Biochemist: This site mixes greasy helical side chains with strand backbone that needs hydrogen-bond partners. How can a minibinder satisfy both?

The target, a bacterial xylose isomerase-like TIM barrel domain-containing protein: MKGHPGYQCDTAEWAIAVCDAVGSEHLKILYDIYHQQIMQGDVIARIRQYRDYIGHYHTAGVPGRRELDDRQEINYPAVMRAIVESGYDGFVGHEFIPTWDDPLAALRHAIGVCDV

The starting binder: QNYFLPWPPPGVAPDDPDRVPLPDYDPTDPAAYRRAPALELRAALAGIRRYFLAAIRRAPRENRREMREILRGIERAGREIFEANYEAYLRSLQ

The predicted pose of the binder on its target:
């Protein structure tokens, strides 16, 4: 049971509506790819749709907010290509809880997966 | 979970020491779905406020007034939009 009725305050749609109401070009959202997958999916379509509102991205593996290895379900190369194609030229934050014995190796792996 | 980035954003790189961590939230926890709507809104706005105030403390002084105005705007619009959406949801059940 993952979706909420249309009154949620933890979805990109709510955040986008708030940005529009505030009306400041300085207000941008953080697109947490992990959170988006858990709550709604359709990650790439929402990146394309919300591209003008997004100022930063976070990654992590689903399930468990773990490393970006083959135990997690998100196609990060495809997601990264969509981010690049959207015109985004900022940074991506790797925000996972490492389980590998070498956490720096986990980070280097995530960087390599997302280098598209 | 905090969706909003303050302006100017804290740090311009992922390893900037001024970067504010996001709060943990596990959407696979069934208890996350049982909270009353008003408590969900309060928790979200409290997290957003905490994140923004930390960012404001680190920002150049000349930007802080506008950043506070943006935060107040988020809180007002966030509440108004949530309440309107919730009211519309309740009407849809009739």
């Amino acid at each position: 049971m993952k979706g909420h009725p249309g009154y949620q305050c933890d979805t990109a749609e709510w955040a986008i509506a708030v940005c529009d109401a505030v009306g400041s070009e300085h207000l941008k959202i953080l697109y947490d790819i992990y959170h988006q997958q858990i709550m709604q999916g359709d990650v790439i379509a929402r990146i394309r749709q919300y591209r003008d509102y997004i100022g930063h991205y976070h990654t992590a593996g689903v399930p468990g907010r773990r490393e970006l290895d083959d135990r997690q379900e998100i196609n990060y190369p495809a997601v990264m290509r969509a981010i690049v194609e959207s015109g985004y030229d900022g940074f991506v934050g790797h925000e996972f809880i490492p389980t590998w014995d070498d956490p720096l190796a986990a980070l280097r792996h995530a960087i390599g997966v997302c280098d598209v | 979970q905090n969706y909003f980035l303050p302006w100017p954003p804290p740090g311009v790189a992922p390893d900037d020491p001024d970067r504010v961590p996001l709060p943990d939230y596990d959407p696979t926890d069934p208890a996350a779905y049982r909270r009353a709507p008003a408590l969900e809104l309060r928790a979200a706005l409290a997290g957003i406020r905490r994140y923004f105030l930390a960012a404001i403390r680190r920002a150049p002084r000349e930007n802080r007034r506008e950043m506070r105005e943006i935060l107040r705007g988020i809180e007002r619009a966030g509440r108004e939009i949530f309440e309107a959406n919730y009211e519309a949801y309740l009407r849809s059940l009739q």

Structural biologist: It pairs a strand with the target's and lays two helices alongside. Every structure and binding change here is a model's prediction, not an observation. Each design is compared with the template, the best binder so far.

Biochemist: Binder Leu45, in the first helix, packs on target Trp14. What does p.Leu45Tyr do?

Structural biologist: It ranks far worse. Tyr45 finds no lasting contact and the binder shifts, perhaps because the ring is too bulky.

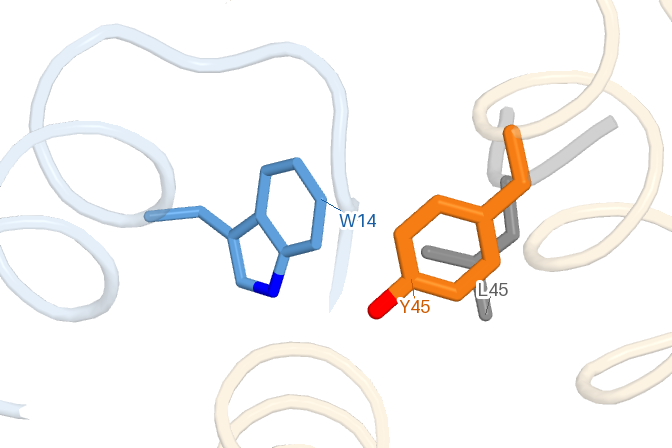
Binder p.Leu45Tyr near target Trp14, with old side chain gray, new orange and target blue. Dashes in these pictures mark polar contacts in a single prediction; some don't hold up in repeat predictions, and the text doesn't count them.

Biochemist: Gly73, in the second helix, grazes target Val22. And p.Gly73Glu?

Structural biologist: It ranks better and becomes the template. Glu73 packs on Val22, and the shifted binder pairs Trp7 with target His26. Glutamate probably adds surface and steadies the helix.

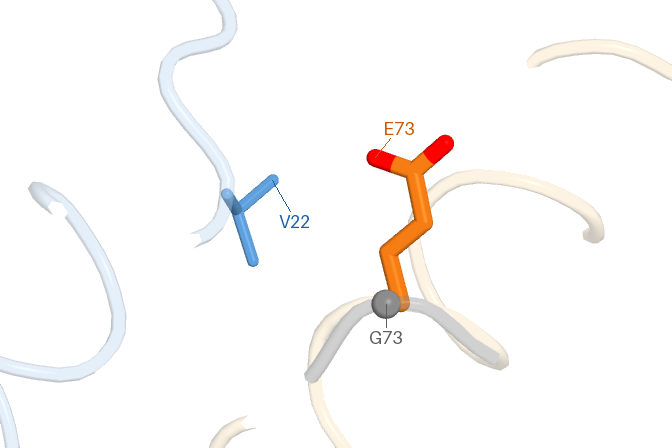
Binder p.Gly73Glu with target Val22.

Biochemist: What about p.Asp16Asn, p.Ile70Lys and p.Ile74Thr? Loop residue Asp16 hydrogen-bonds to target Glu95; Ile70 touches target His26 and Leu27, and Ile74 target Val18 and Leu27.

Structural biologist: Together they rank far lower, with no reliable pose. Polar groups plausibly suit that greasy patch poorly, though no substitution is isolated.

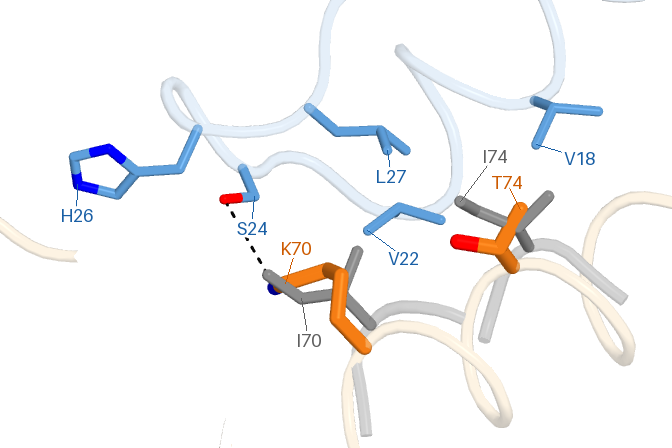
Binder p.Ile70Lys and p.Ile74Thr with target Val18, His26 and Leu27.

Biochemist: Take p.Asp15Asn, p.Ile48Val and p.Tyr86Phe. The old residues respectively brush target Glu95, pack on Trp14 and pack on Tyr7.

Structural biologist: That design comes out behind in the prediction. Asn15 and Phe86 keep their contacts, but the shorter Val48 loses Trp14, making it a suspect.

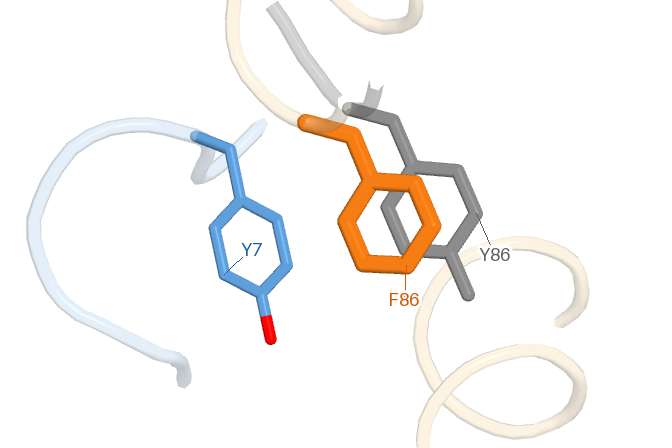
Binder p.Tyr86Phe with target Tyr7.

Biochemist: Strand residue Trp7 pairs with target His26 and packs on it, Leu27, Lys28 and Gly55. How does p.Trp7Phe fare?

Structural biologist: It is predicted to be harmless, and the template stays. The pose shifts and Phe7 keeps only His26, so the larger ring seems dispensable.

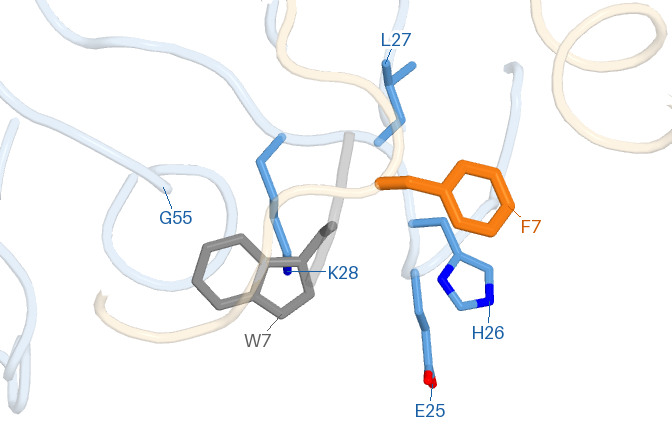
Binder p.Trp7Phe with target His26, Leu27, Lys28 and Gly55.

Biochemist: Loop residues Val12 and Val20 have no stable target contact. What of p.Val12Leu with p.Val20Arg?

Structural biologist: The pair ranks worse. Neither engages the target, and binder Asp16 loses its hydrogen bond, so the cause may be indirect.

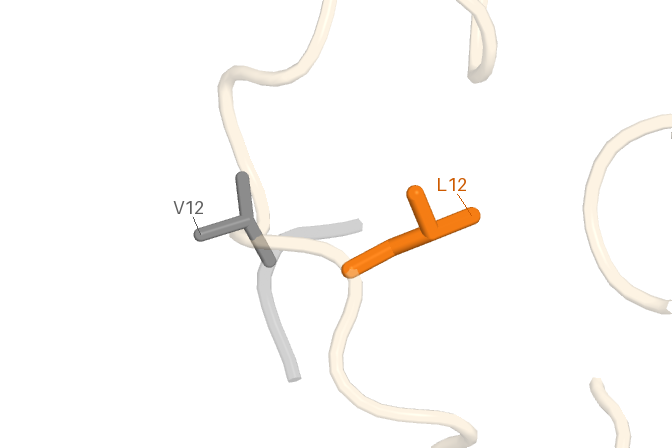
Binder p.Val12Leu, with no target residue close enough to draw.

Biochemist: Consider p.Arg35Phe, p.Ile81Tyr and p.Tyr89Trp. Arg35 has no steady partner, Ile81 touches target Trp14, Ala17 and Val18, and Tyr89 touches target Tyr7.

Structural biologist: These are predicted to be very harmful, leaving no trustworthy pose. Tyr81 might crowd the target helix, but the effects cannot be separated.

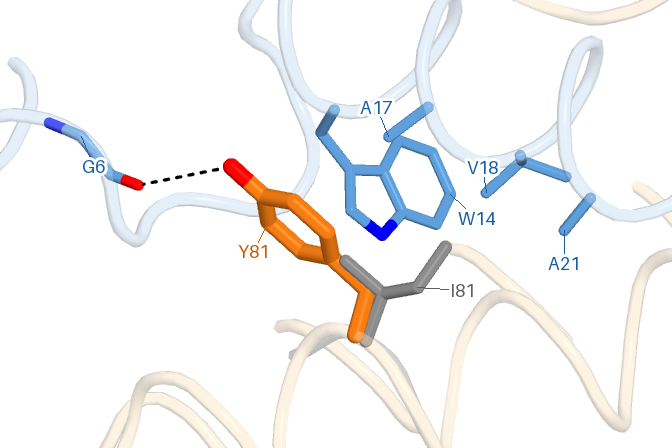
Binder p.Ile81Tyr with target Trp14, Ala17 and Val18.

Biochemist: And p.Val20Arg alone, at that unengaged loop position?

Structural biologist: It ranks about level and is not kept. Arg20 stays unengaged, which points to Leu12, or the combination, for the earlier loss.

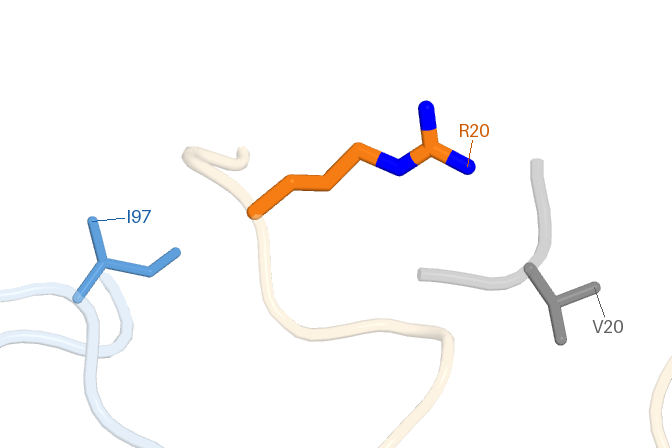
Binder p.Val20Arg near target Ile97, with the old binder overlaid on the new pose.

Biochemist: What about p.Ile48Val alone, where isoleucine meets target Trp14?

Structural biologist: It ranks lower. Trp14 contact again disappears, suggesting that valine, one carbon smaller, cannot reach.

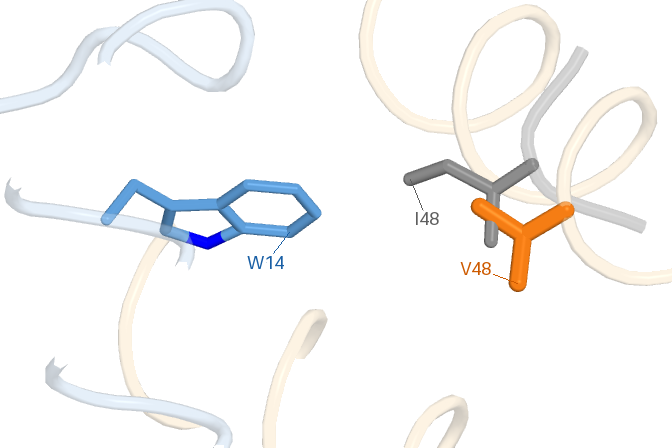
Binder p.Ile48Val with target Trp14.

Biochemist: Strand residue Leu5 pairs with target Lys28 and packs on Leu30 and His56. And p.Leu5His?

Structural biologist: That is predicted to be harmful. His5 keeps the pairing and touches target Lys28, Gly55 and His56, but loses Leu30, which probably prefers a nonpolar neighbour.

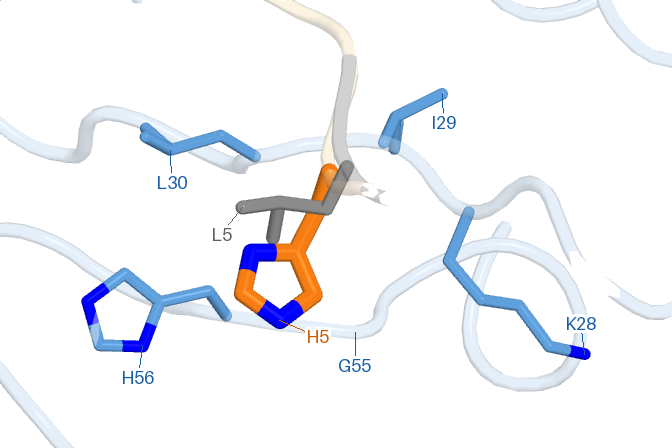
Binder p.Leu5His with target Lys28, Leu30, Gly55 and His56.

Biochemist: Ala32, in the first helix, has no persistent target contact. What does p.Ala32Met do?

Structural biologist: The design ranks worse. Met32 has none either, and contacts gained and lost elsewhere offer no clear explanation.

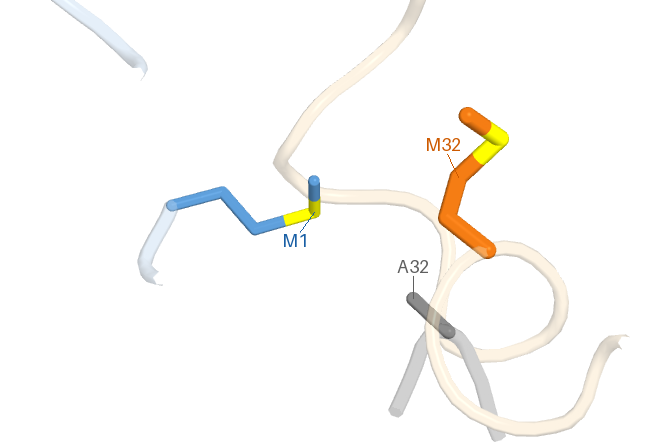
Binder p.Ala32Met near target Met1.

Biochemist: Now p.Asn2Pro with p.Trp7Phe and p.Val20Arg? Asn2 hydrogen-bonds to the backbone of target Cys9 and Thr11 and touches Asp10, Trp14 and Ala15. Trp7 sits by target His26, and Val20 is free.

Structural biologist: This comes out ahead in the prediction, and all three enter the template. The strand is repositioned: Pro2 packs on target Lys28, and Tyr3 pairs with His26 and Lys28. Phe7 pairs with target Leu30 and Asp32, its ring among Asp10, Thr11, Ala12, Tyr31, His35 and Gln36. Arg20 remains free. Proline cannot donate asparagine's hydrogen bonds and may favor this arrangement, but it never appears without the other two.

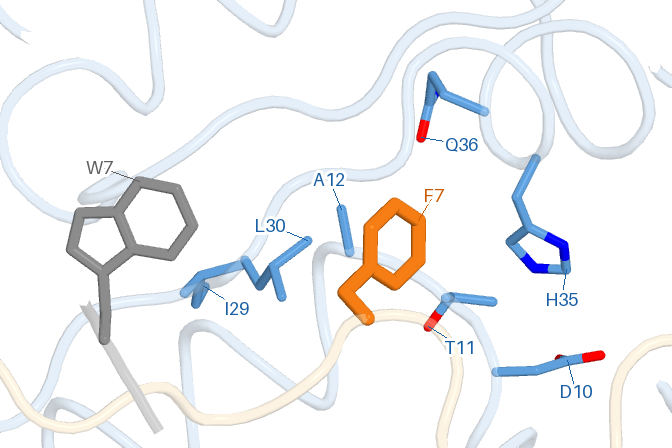
Binder p.Trp7Phe with target Asp10, Thr11, Ala12, Leu30, His35 and Gln36, the old binder overlaid on the new pose.

Biochemist: Loop residue Pro60 holds nothing on the target. What about p.Pro60Asp?

Structural biologist: It ranks lower. Asp60 holds nothing either, so contacts don't explain it; proline may stiffen the loop.

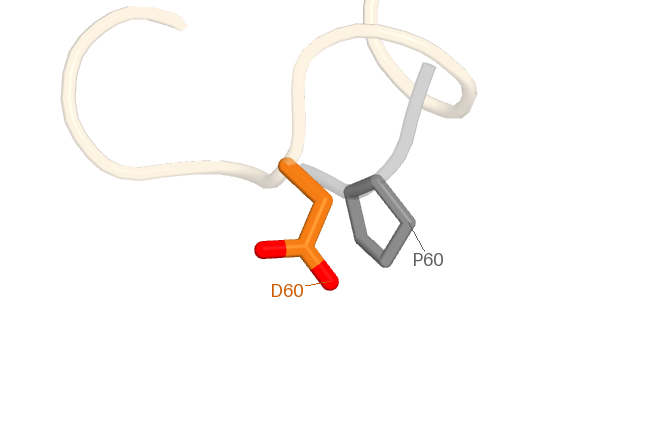
Binder p.Pro60Asp, with no target residue within drawing range.

Biochemist: In the helices, Tyr51 skims target Leu30 and Glu80 has no regular partner. How do p.Tyr51Phe and p.Glu80Arg fare?

Structural biologist: They rank higher and are both carried forward. Phe51 packs on Leu30 and Arg80 stays free, while several Trp14 contacts lapse. Shedding the hydroxyl may suit leucine, though the charge reversal could also contribute.

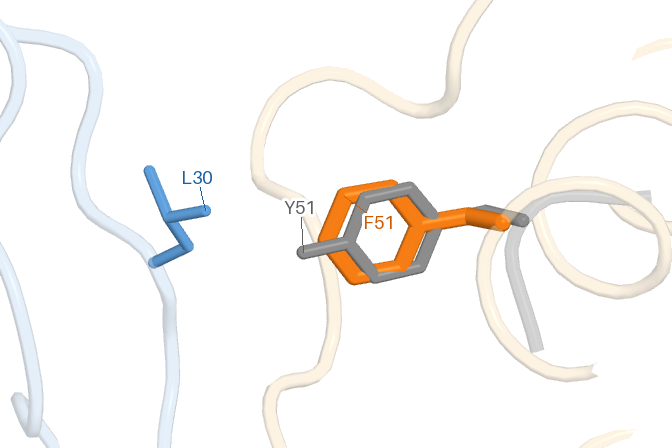
Binder p.Tyr51Phe with target Leu30.

Biochemist: What of p.Phe4Met, p.Phe7Leu and p.Glu73Ala? Phe4 touches target Lys28, Leu30, Gly55 and His56, Phe7 occupies its new site, and Glu73 touches target Val22.

Structural biologist: The trio comes out behind in the prediction. Met4 and Ala73 keep those partners, but Leu7 loses target Tyr31, His35 and Gln36. The missing ring is a plausible, unproven cause.

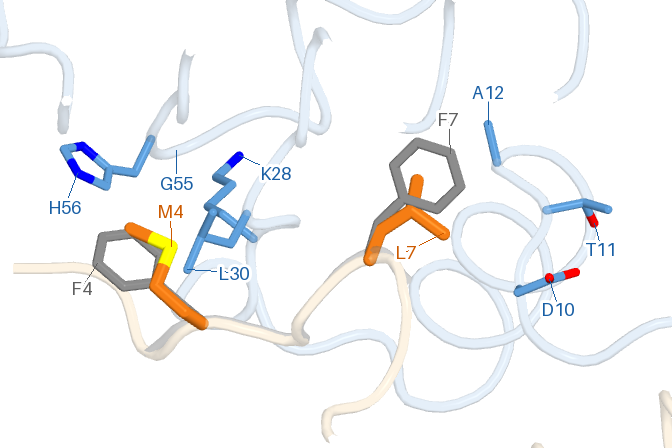
Binder p.Phe7Leu and p.Phe4Met with target Asp10, Thr11, Ala12, Lys28, Leu30, Gly55 and His56.

Biochemist: Tyr3 packs on target His26 besides pairing, while Tyr33 lacks a steady contact. And p.Tyr3Asp with p.Tyr33Phe?

Structural biologist: They rank much lower. Asp3 keeps the backbone bonds but loses the packing, Phe33 stays unengaged, and the pose moves. Aspartate's poor fit in strands may matter, though both changed together.

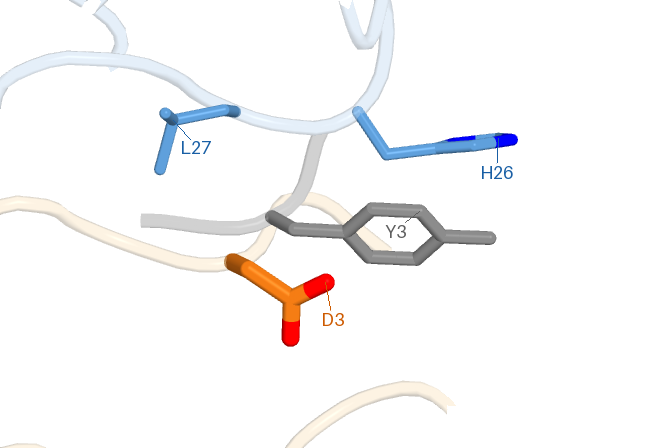
Binder p.Tyr3Asp with target His26 and Leu27.

Biochemist: Consider p.Glu40Asp with p.Phe82Leu. Glu40 lies against target Tyr7, Gln8 and Cys9, hydrogen-bonding to the backbone of the latter two, close to like-charged Asp10. Phe82 grazes Gln8.

Structural biologist: The result ranks far worse. In a shifted pose, Asp40 touches only target Met1, while Leu82 packs on Tyr7, Gln8 and Cys9. Aspartate may be too short for those hydrogen bonds, although Leu82 could share the blame.

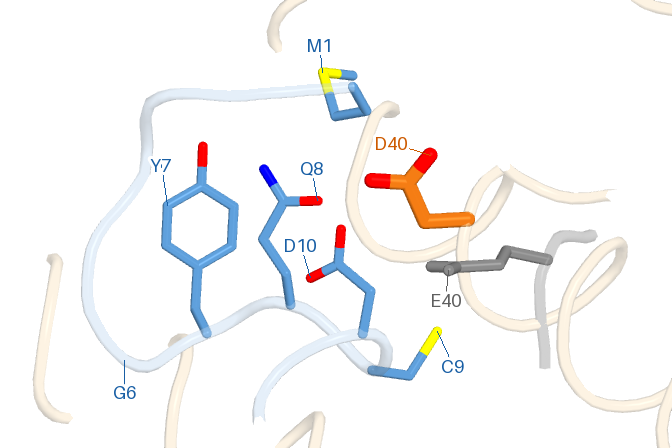
Binder p.Glu40Asp with target Met1, Tyr7, Gln8, Cys9 and Asp10.

Biochemist: Which design is best overall?

Structural biologist: The one carrying p.Asn2Pro, p.Trp7Phe, p.Val20Arg, p.Tyr51Phe, p.Gly73Glu and p.Glu80Arg. It ranks far better than the start, with a confidently predicted interface.

Its sequence: QPYFLPFPPPGVAPDDPDRRPLPDYDPTDPAAYRRAPALELRAALAGIRRFFLAAIRRAPRENRREMREILREIERAGRRIFEANYEAYLRSLQ

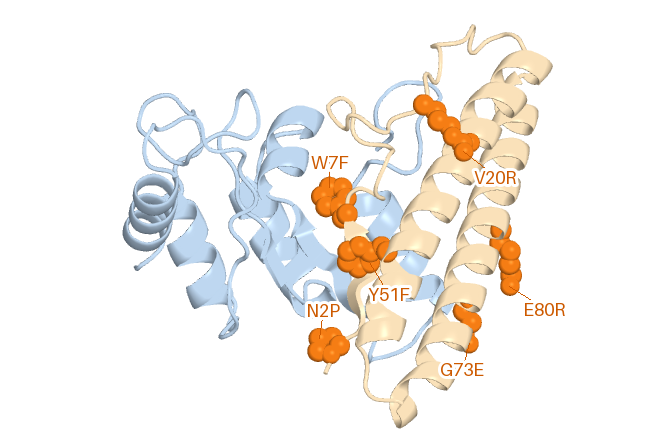
The final complex, target pale blue and binder pale orange, with changed side chains as orange spheres.

Biochemist: What does this target want from a binder?

Structural biologist: The predictions favor a strand paired along target His26 to Asp32, following Pro2, with aromatics at binder positions 3, 4 and 7 and leucine at 5. On the helices they favor Ile48 against target Trp14, Phe51 against Leu30, Glu73 against Val22, nonpolar Ile70, Ile74 and Ile81 over the Val18 and Leu27 patch, and Glu40 reaching the Gln8 and Cys9 backbone. Several of these preferences rest on grouped substitutions.

They disfavor shortening binder positions 40 or 48, polar replacements at 5, 70 or 74, and tyrosine at 45 or possibly 81. Even positions without target contacts, such as Ala32 and Pro60, are not predicted to be free to change.